Interviewer: What is the target, and where does the binder sit on it?

Designer: It is mercuric reductase from Pseudomonadota, possibly a single domain of it. An antibody Fv covers a site made mostly of strands and neighbouring loops. All structures and binding effects here are computed, not measured, and may be mistaken.

Interviewer: The target sequence is: MKTTTFKIEGMNCDACANTIRKLVEKEPGVRMAEVSFDERSARVLYDPQSIEEERLVDTIQKPGFRVVARG

The starting Fv, numbered sequentially along each chain, is: VH: EVQLVESGGGLVQPGGSLKLSCAASGFTSNSKLMNWVRQAPGKGLEWVARIVLFLGLPDTYYADSVKDRFTISRDDSKNTAYLQMNNLKTEDTAVYYCARGLVEGGIPFEYWGQGTLVTVSS VL: QTVVTQEPSLTVSPGGTVTLTCGSSTGAVTTGDNANWVQQKPGQAPRGLIGSTNKKASGTPARFSGSLLGGKAALTLSGVQPEDEAEYYCLLRVSSLWVFGGGTKLTVL

A model of the two together, with the target as the first chain:
Amino acid sequence: MKTTTFKIEGMNCDACANTIRKLVEKEPGVRMAEVSFDERSARVLYDPQSIEEERLVDTIQKPGFRVVARG
Amino acid sequence: EVQLVESGGGLVQPGGSLKLSCAASGFTSNSKLMNWVRQAPGKGLEWVARIVLFLGLPDTYYADSVKDRFTISRDDSKNTAYLQMNNLKTEDTAVYYCARGLVEGGIPFEYWGQGTLVTVSS
Amino acid sequence: QTVVTQEPSLTVSPGGTVTLTCGSSTGAVTTGDNANWVQQKPGQAPRGLIGSTNKKASGTPARFSGSLLGGKAALTLSGVQPEDEAEYYCLLRVSSLWVFGGGTKLTVL
Repeated sequence: MKTTTFKIEGMNCDACANTIRKLVEKEPGVRMAEVSFDERSARVLYDPQSIEEERLVDTIQKPGFRVVARG
Repeated sequence: EVQLVESGGGLVQPGGSLKLSCAASGFTSNSKLMNWVRQAPGKGLEWVARIVLFLGLPDTYYADSVKDRFTISRDDSKNTAYLQMNNLKTEDTAVYYCARGLVEGGIPFEYWGQGTLVTVSS
Repeated sequence: QTVVTQEPSLTVSPGGTVTLTCGSSTGAVTTGDNANWVQQKPGQAPRGLIGSTNKKASGTPARFSGSLLGGKAALTLSGVQPEDEAEYYCLLRVSSLWVFGGGTKLTVL
């Protein structure tokens, strides 16, 4: 299992954070995610053999948010 | 009902250290976020630091004016946050408040304690 | 370094309407800047009124509203009461930091 934190721009309320969490948690290989509007971040616990970090970035960006850093 | 209580303030000489505590009670959930904010006598509010739990791991952030001198921490068993203040300067003289919201993602500065005074003077 | 600017003082008659503003030196304030408003009466600890631009704290009277107006965050008081006399601070999220404005002293005459 691996944990990656994504710094996200474009969230404008808590509803945005919940949308991102739901999308990320639907991905196969994701065990759990926490997303915060206040922290402009998502932290995701996932199986790196089942899903790549790049796929998680694509999932976050699909509704129009922008990943500006990860670690 | 809900309560934040700061303690640990006092008089200290420049270059000295103090550790502040912020004890939370009456909240329906454990705090994931705690802020420290200070107010120098006769002045406005200045944000100092925050600690946030994010997937069970603490992240800390500091204002530039206190970075590398102050350390924020927490003890979840006591529902208490701390501010370790080292190498104190006269400009650190202020009432120090802790602040938080009721729920994650709510209003992060909704509730405040009554403050603890720190005086840095030779 | 981002500076958050508020009117130093404003005066309003009881029952009147007043709007306090909160500007950023780096550009127009947006919902992403997560504007918060905090009230402090003389000799008291602050209390939070508004977060996320327009979300009221549970104890915030209905006469307070938050918005964006002309590229600034705004706090509007409609039907001002004498007990609203206080200092009002805004704060904006700037990168990983919070930055307070200098505060607006609201006088109710």

What does VH F54P, in CDR-H2, do?

Designer: It makes a poorer predicted binder. VH Phe54 lies across target Glu34 to Ser36 and Ser41 to Arg43, with a backbone hydrogen bond to Arg43. With proline, the complex cannot be placed reliably. A smaller side chain and a constrained backbone probably suit this surface less well. The start remains the incumbent, our best design so far.

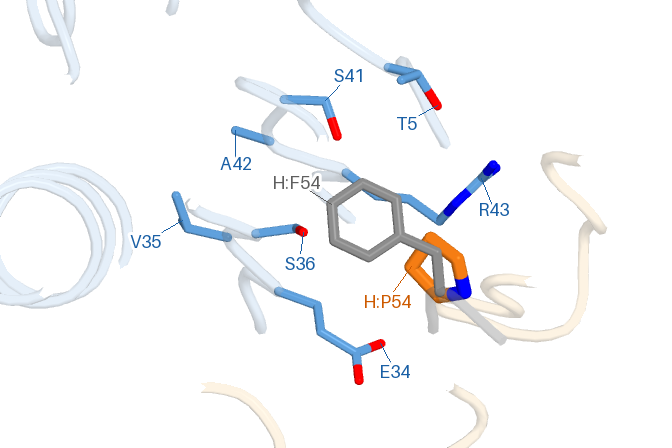
VH F54P near target Glu34, Ser36 and Arg43, with the old side chain gray, the new one orange and target residues blue. Only one of the repeated predictions is pictured each time, with dashes for its possible hydrogen bonds; some don't hold up in repeat predictions, and the text doesn't count them.

Interviewer: And VL G32I, in CDR-L1?

Designer: Predicted binding is essentially unchanged, so the incumbent stays. Glycine and isoleucine make the same backbone hydrogen bond to target Arg40, and the added hydrocarbon finds no partner. Elsewhere, VH Phe54 trades contact with target Ala42 for Glu39.

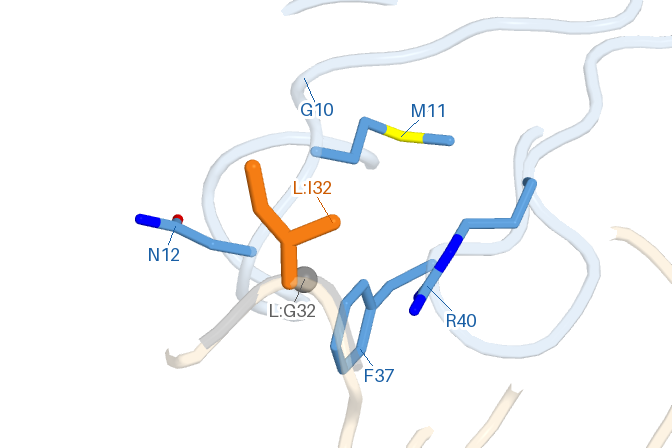
VL G32I beside target Gly10, Asn12 and Arg40.

Interviewer: What about VH F54Y + G106H, spanning CDR-H2 and CDR-H3?

Designer: That variant is inferior by the score. It adds a hydroxyl to the closely packed ring of VH Phe54 and a side chain to VH Gly106, which only grazes target Asp38. Either could crowd the interface, but no dependable pose emerges, and I cannot separate their effects.

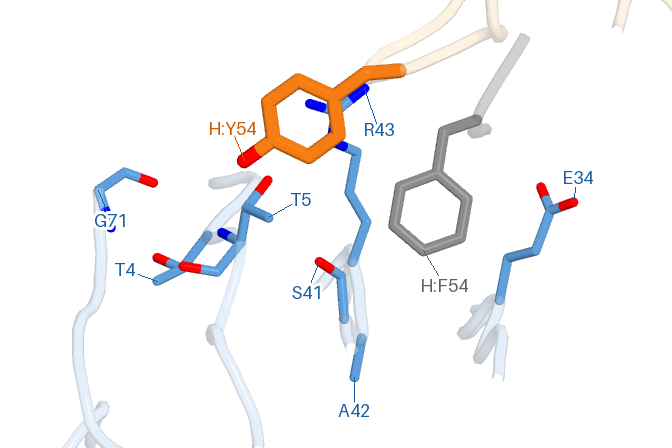
VH F54Y, with the variant overlaid on the earlier pose, near target Glu34, Ser41 and Arg43.

Interviewer: How does VH F54M fare?

Designer: It is expected to enhance affinity greatly, and becomes the incumbent. Methionine keeps the packing against target Glu34, Val35, Ser36, Ala42 and Arg43, plus the backbone bond to Arg43. Contact with target Ser41 goes, while VH Leu57 now rests against Arg43. My inference is that a flexible, unbranched hydrophobic chain follows these strands better than a rigid ring.

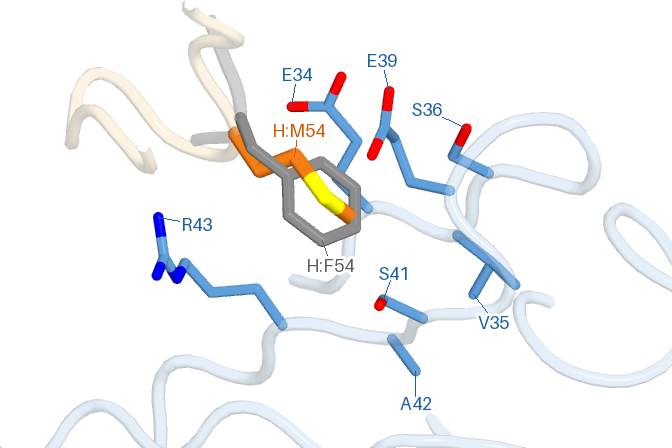
VH F54M against target Glu34, Val35, Ser36, Ala42 and Arg43.

Interviewer: On that background, what happens with VH E104G + VL G32N?

Designer: The pair is predicted to boost binding, and both mutations carry forward. VH Glu104, in CDR-H3, sits near target Glu34, another negative charge. Glycine removes that pairing, and the backbones of VH Gly104 and Gly106 gain hydrogen bonds to target Asp38. VL Asn32 gives up the backbone bond to target Arg40, instead touching Glu9 and bonding to the backbone of Gly10.

The surroundings rearrange too. VL Ser52 bonds to target Arg40 and VH Leu55 reaches target Ala33, while VL Thr31 loses its bond to target Asn12, and VL Asn34 and Arg93 lose theirs to target Asp38. Relieved repulsion is plausible, but neither mutation can take the credit alone.

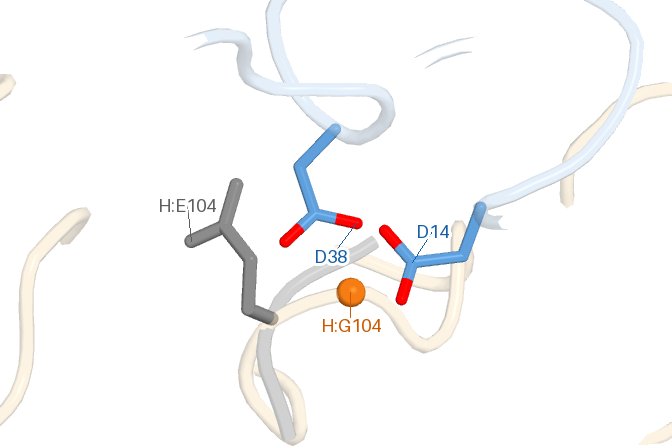
VH E104G near target Asp14 and Asp38, with the old binder overlaid on the new pose.

Interviewer: What does VH L55H do in CDR-H2?

Designer: It gives a far poorer predicted binder. VH Leu55 nestles against target Met32, Ala33, Glu34, Arg43 and Val44, and makes a backbone hydrogen bond to Glu34. The histidine variant has no trustworthy pose, so I can only infer that its polar ring is a poor substitute for aliphatic packing.

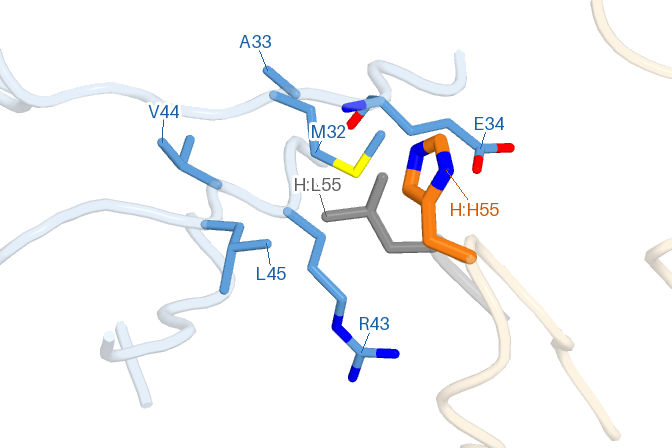
VH L55H, with the variant overlaid on the earlier pose, near target Met32, Glu34 and Val44.

Interviewer: And VL K55R, in CDR-L2?

Designer: The two are about level by the score, so lysine stays. In the incumbent, VL Lys55 leans on target Phe37. Arginine preserves that contact and adds a hydrogen bond to the backbone of target Asn12. That bond may merely replace one with water.

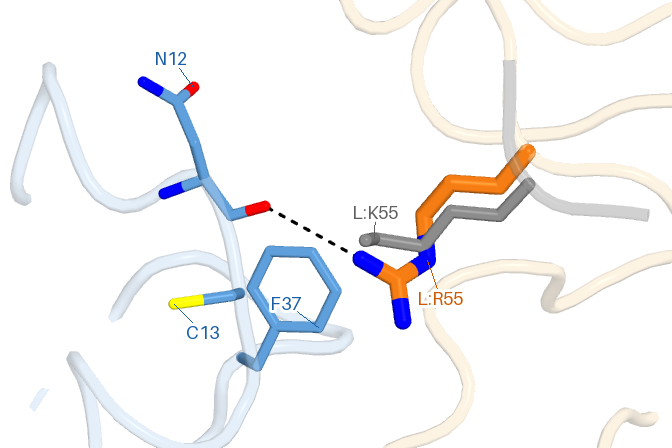
VL K55R beside target Asn12, Cys13 and Phe37.

Interviewer: How about VH V103K + VL S52Y?

Designer: Together they are expected to reduce affinity sharply. VH Val103, in CDR-H3, only brushes target Asp38, and lysine finds no stable partner. In CDR-L2, VL Tyr52 keeps serine's contact with target Phe37 but loses its hydrogen bond to Arg40. Other VL residues regain bonds to target Asp38 and Arg40, yet VH Gly104 lets go of Asp38 and some VH packing disappears. Either larger side chain might be displacing the loops.

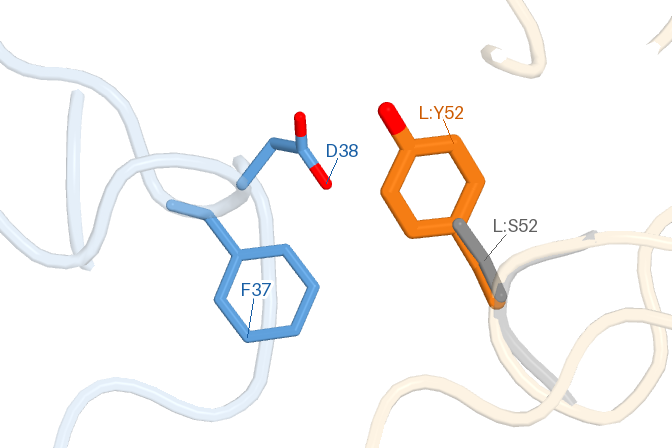
VL S52Y near target Phe37 and Asp38, with the old binder overlaid on the new pose.

Interviewer: What comes of VL S96D, in CDR-L3?

Designer: It is a better predicted binder and becomes the incumbent. Serine's hydrogen bond to target Lys7 turns into a salt bridge, and VH Leu33 gains contact with target Glu39. The short carboxylate probably helps by adding charge attraction where a polar contact already fits.

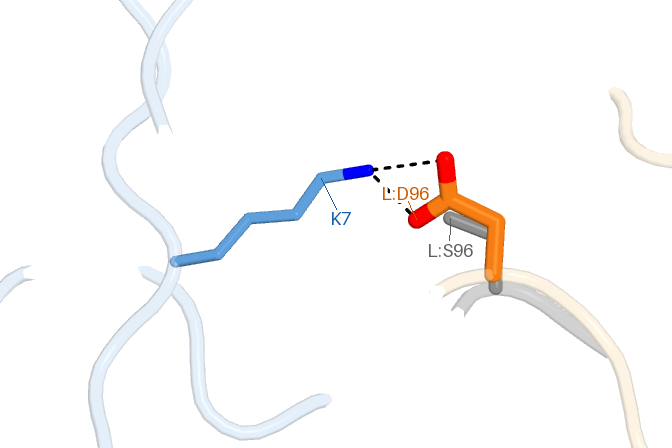
VL S96D beside target Lys7.

Interviewer: From there, what about VH G106R + VL D96E?

Designer: That is far inferior by the score. VH Arg106 packs against target Asp14 and Phe37 and forms a salt bridge with Asp14. However, VH positions 104, 105 and 106 all lose their backbone bonds to target Asp38. VL Glu96 still pairs with target Lys7, but its longer chain brings negative charge near target Glu39, while VL Arg93 approaches the likewise positive target Arg40. Both lost bonds and repulsion could contribute.

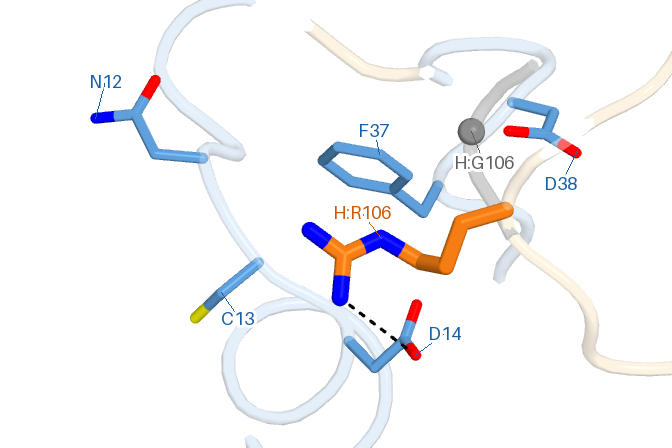
VH G106R near target Asp14, Phe37 and Asp38.

Interviewer: And VH G106Y on its own?

Designer: It is predicted to diminish binding greatly. Tyrosine lies against target Asp14 and Phe37, but the three glycine backbone bonds to target Asp38 vanish, as does the contact between VH Leu33 and target Glu39. The ring seems to prevent the loop from closing around the aspartate.

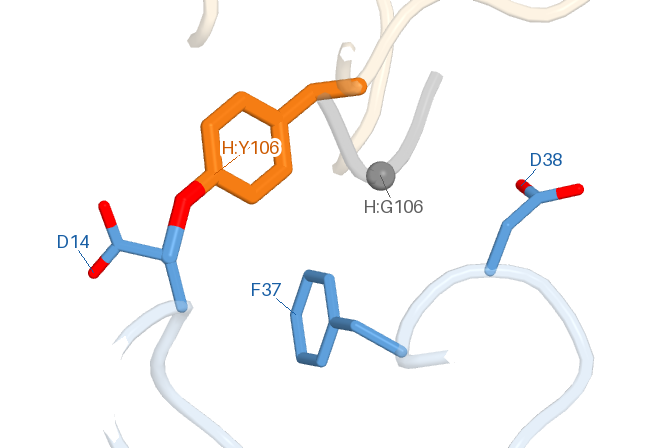
VH G106Y beside target Asp14, Phe37 and Asp38.

Interviewer: How does VH G106K compare with the incumbent?

Designer: It is a much poorer predicted binder. Lysine forms salt bridges with both target Asp14 and Asp38, which looks attractive. Yet VH positions 104 and 106 lose their backbone bonds to Asp38, and VH Leu33 and Arg50 no longer pack against target Glu39. Complementary charge apparently cannot replace the close approach that glycine allows.

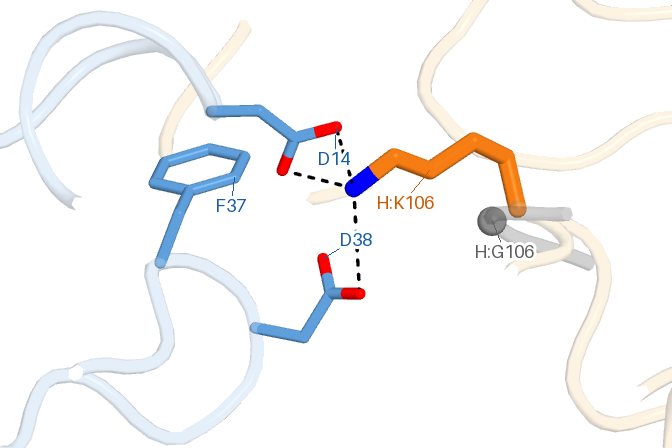
VH G106K near target Asp14, Phe37 and Asp38, with the old binder overlaid on the new pose.

Interviewer: What happens with VH G105R + VL R93E?

Designer: The combination is expected to reduce affinity. VH Arg105 retains glycine's backbone bond to target Asp38. In CDR-L3, the charge reversal removes the salt bridge from VL Arg93 to target Glu39 and leaves two acids close together, although the new glutamate pairs with target Lys7. VH Arg50 also loses packing against Glu39. I suspect the reversal, but this variant does not isolate it.

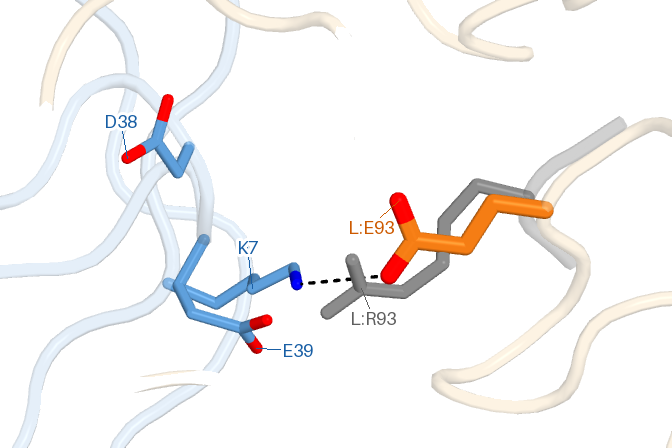
VL R93E among target Lys7, Asp38 and Glu39.

Interviewer: What does VH L55Y do?

Designer: By the score, it is greatly inferior. Tyrosine keeps most of leucine's neighbours and hydrogen bonds to the backbone of target Ala33 and Glu34. It loses target Val44, however, and VH Met54 loses target Ser36. These modest shifts hardly explain so large a drop, though together with the histidine result they suggest that polar rings fit poorly here.

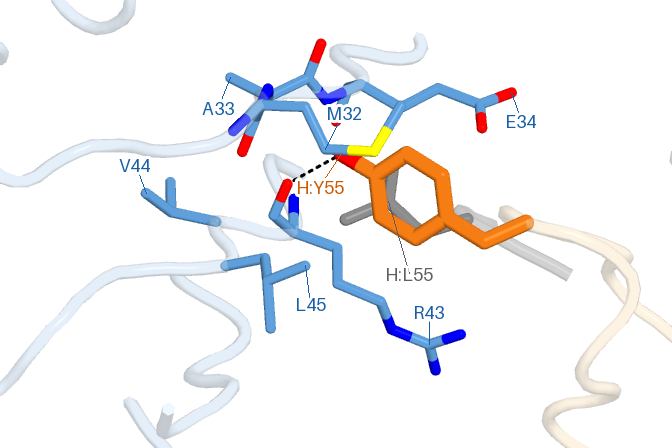
VH L55Y near target Met32, Ala33, Glu34 and Val44.

Interviewer: And VH G106P?

Designer: Proline is predicted to diminish binding severely. It touches target Phe37, but all three bonds from the VH glycine run to target Asp38 disappear. Proline has no amide hydrogen to donate and restricts the backbone, which probably disturbs its neighbours as well.

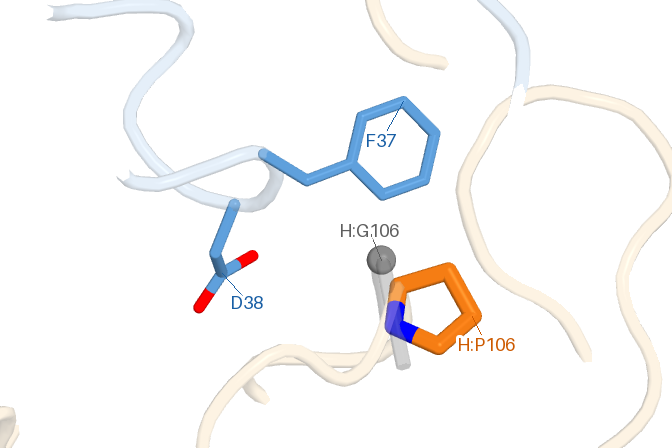
VH G106P beside target Phe37 and Asp38.

Interviewer: Which design is best overall?

Designer: The one carrying VH F54M + E104G and VL G32N + S96D. It is a far better predicted binder than the start, with a confidently modelled interface. Its sequence is: VH: EVQLVESGGGLVQPGGSLKLSCAASGFTSNSKLMNWVRQAPGKGLEWVARIVLMLGLPDTYYADSVKDRFTISRDDSKNTAYLQMNNLKTEDTAVYYCARGLVGGGIPFEYWGQGTLVTVSS VL: QTVVTQEPSLTVSPGGTVTLTCGSSTGAVTTNDNANWVQQKPGQAPRGLIGSTNKKASGTPARFSGSLLGGKAALTLSGVQPEDEAEYYCLLRVSDLWVFGGGTKLTVL

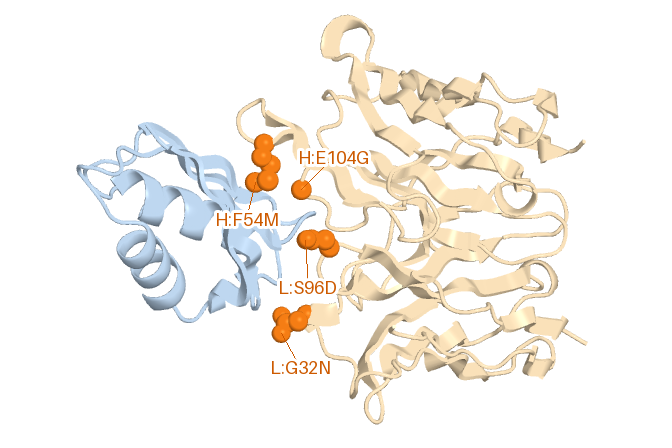
The whole final complex, with the target pale blue, the binder pale orange and side chains that differ from the start as orange spheres.

Interviewer: So what does this target want from a binder?

Designer: The predictions favor nonaromatic hydrophobic side chains against its strands, namely VH Met54 and Leu55. They also favor glycines at VH 104 to 106, whose backbones hold target Asp38. Matched charges surround these contacts: VH Lys32 with target Glu34, VH Asp59 with target Arg43, VH Arg50 and VL Arg93 with target Glu39, and VL Asp96 with target Lys7. Small polar residues complete the site, with VL Asn32 at target Glu9 and Gly10, and VL Asn34 and Ser52 at target Arg40, though their individual worth is unresolved.

The predictions argue against proline at VH 54, polar rings at VH 55 and replacing VH Gly106, even for new salt bridges. Less certainly, they disfavor acids close to target Glu34 or Glu39.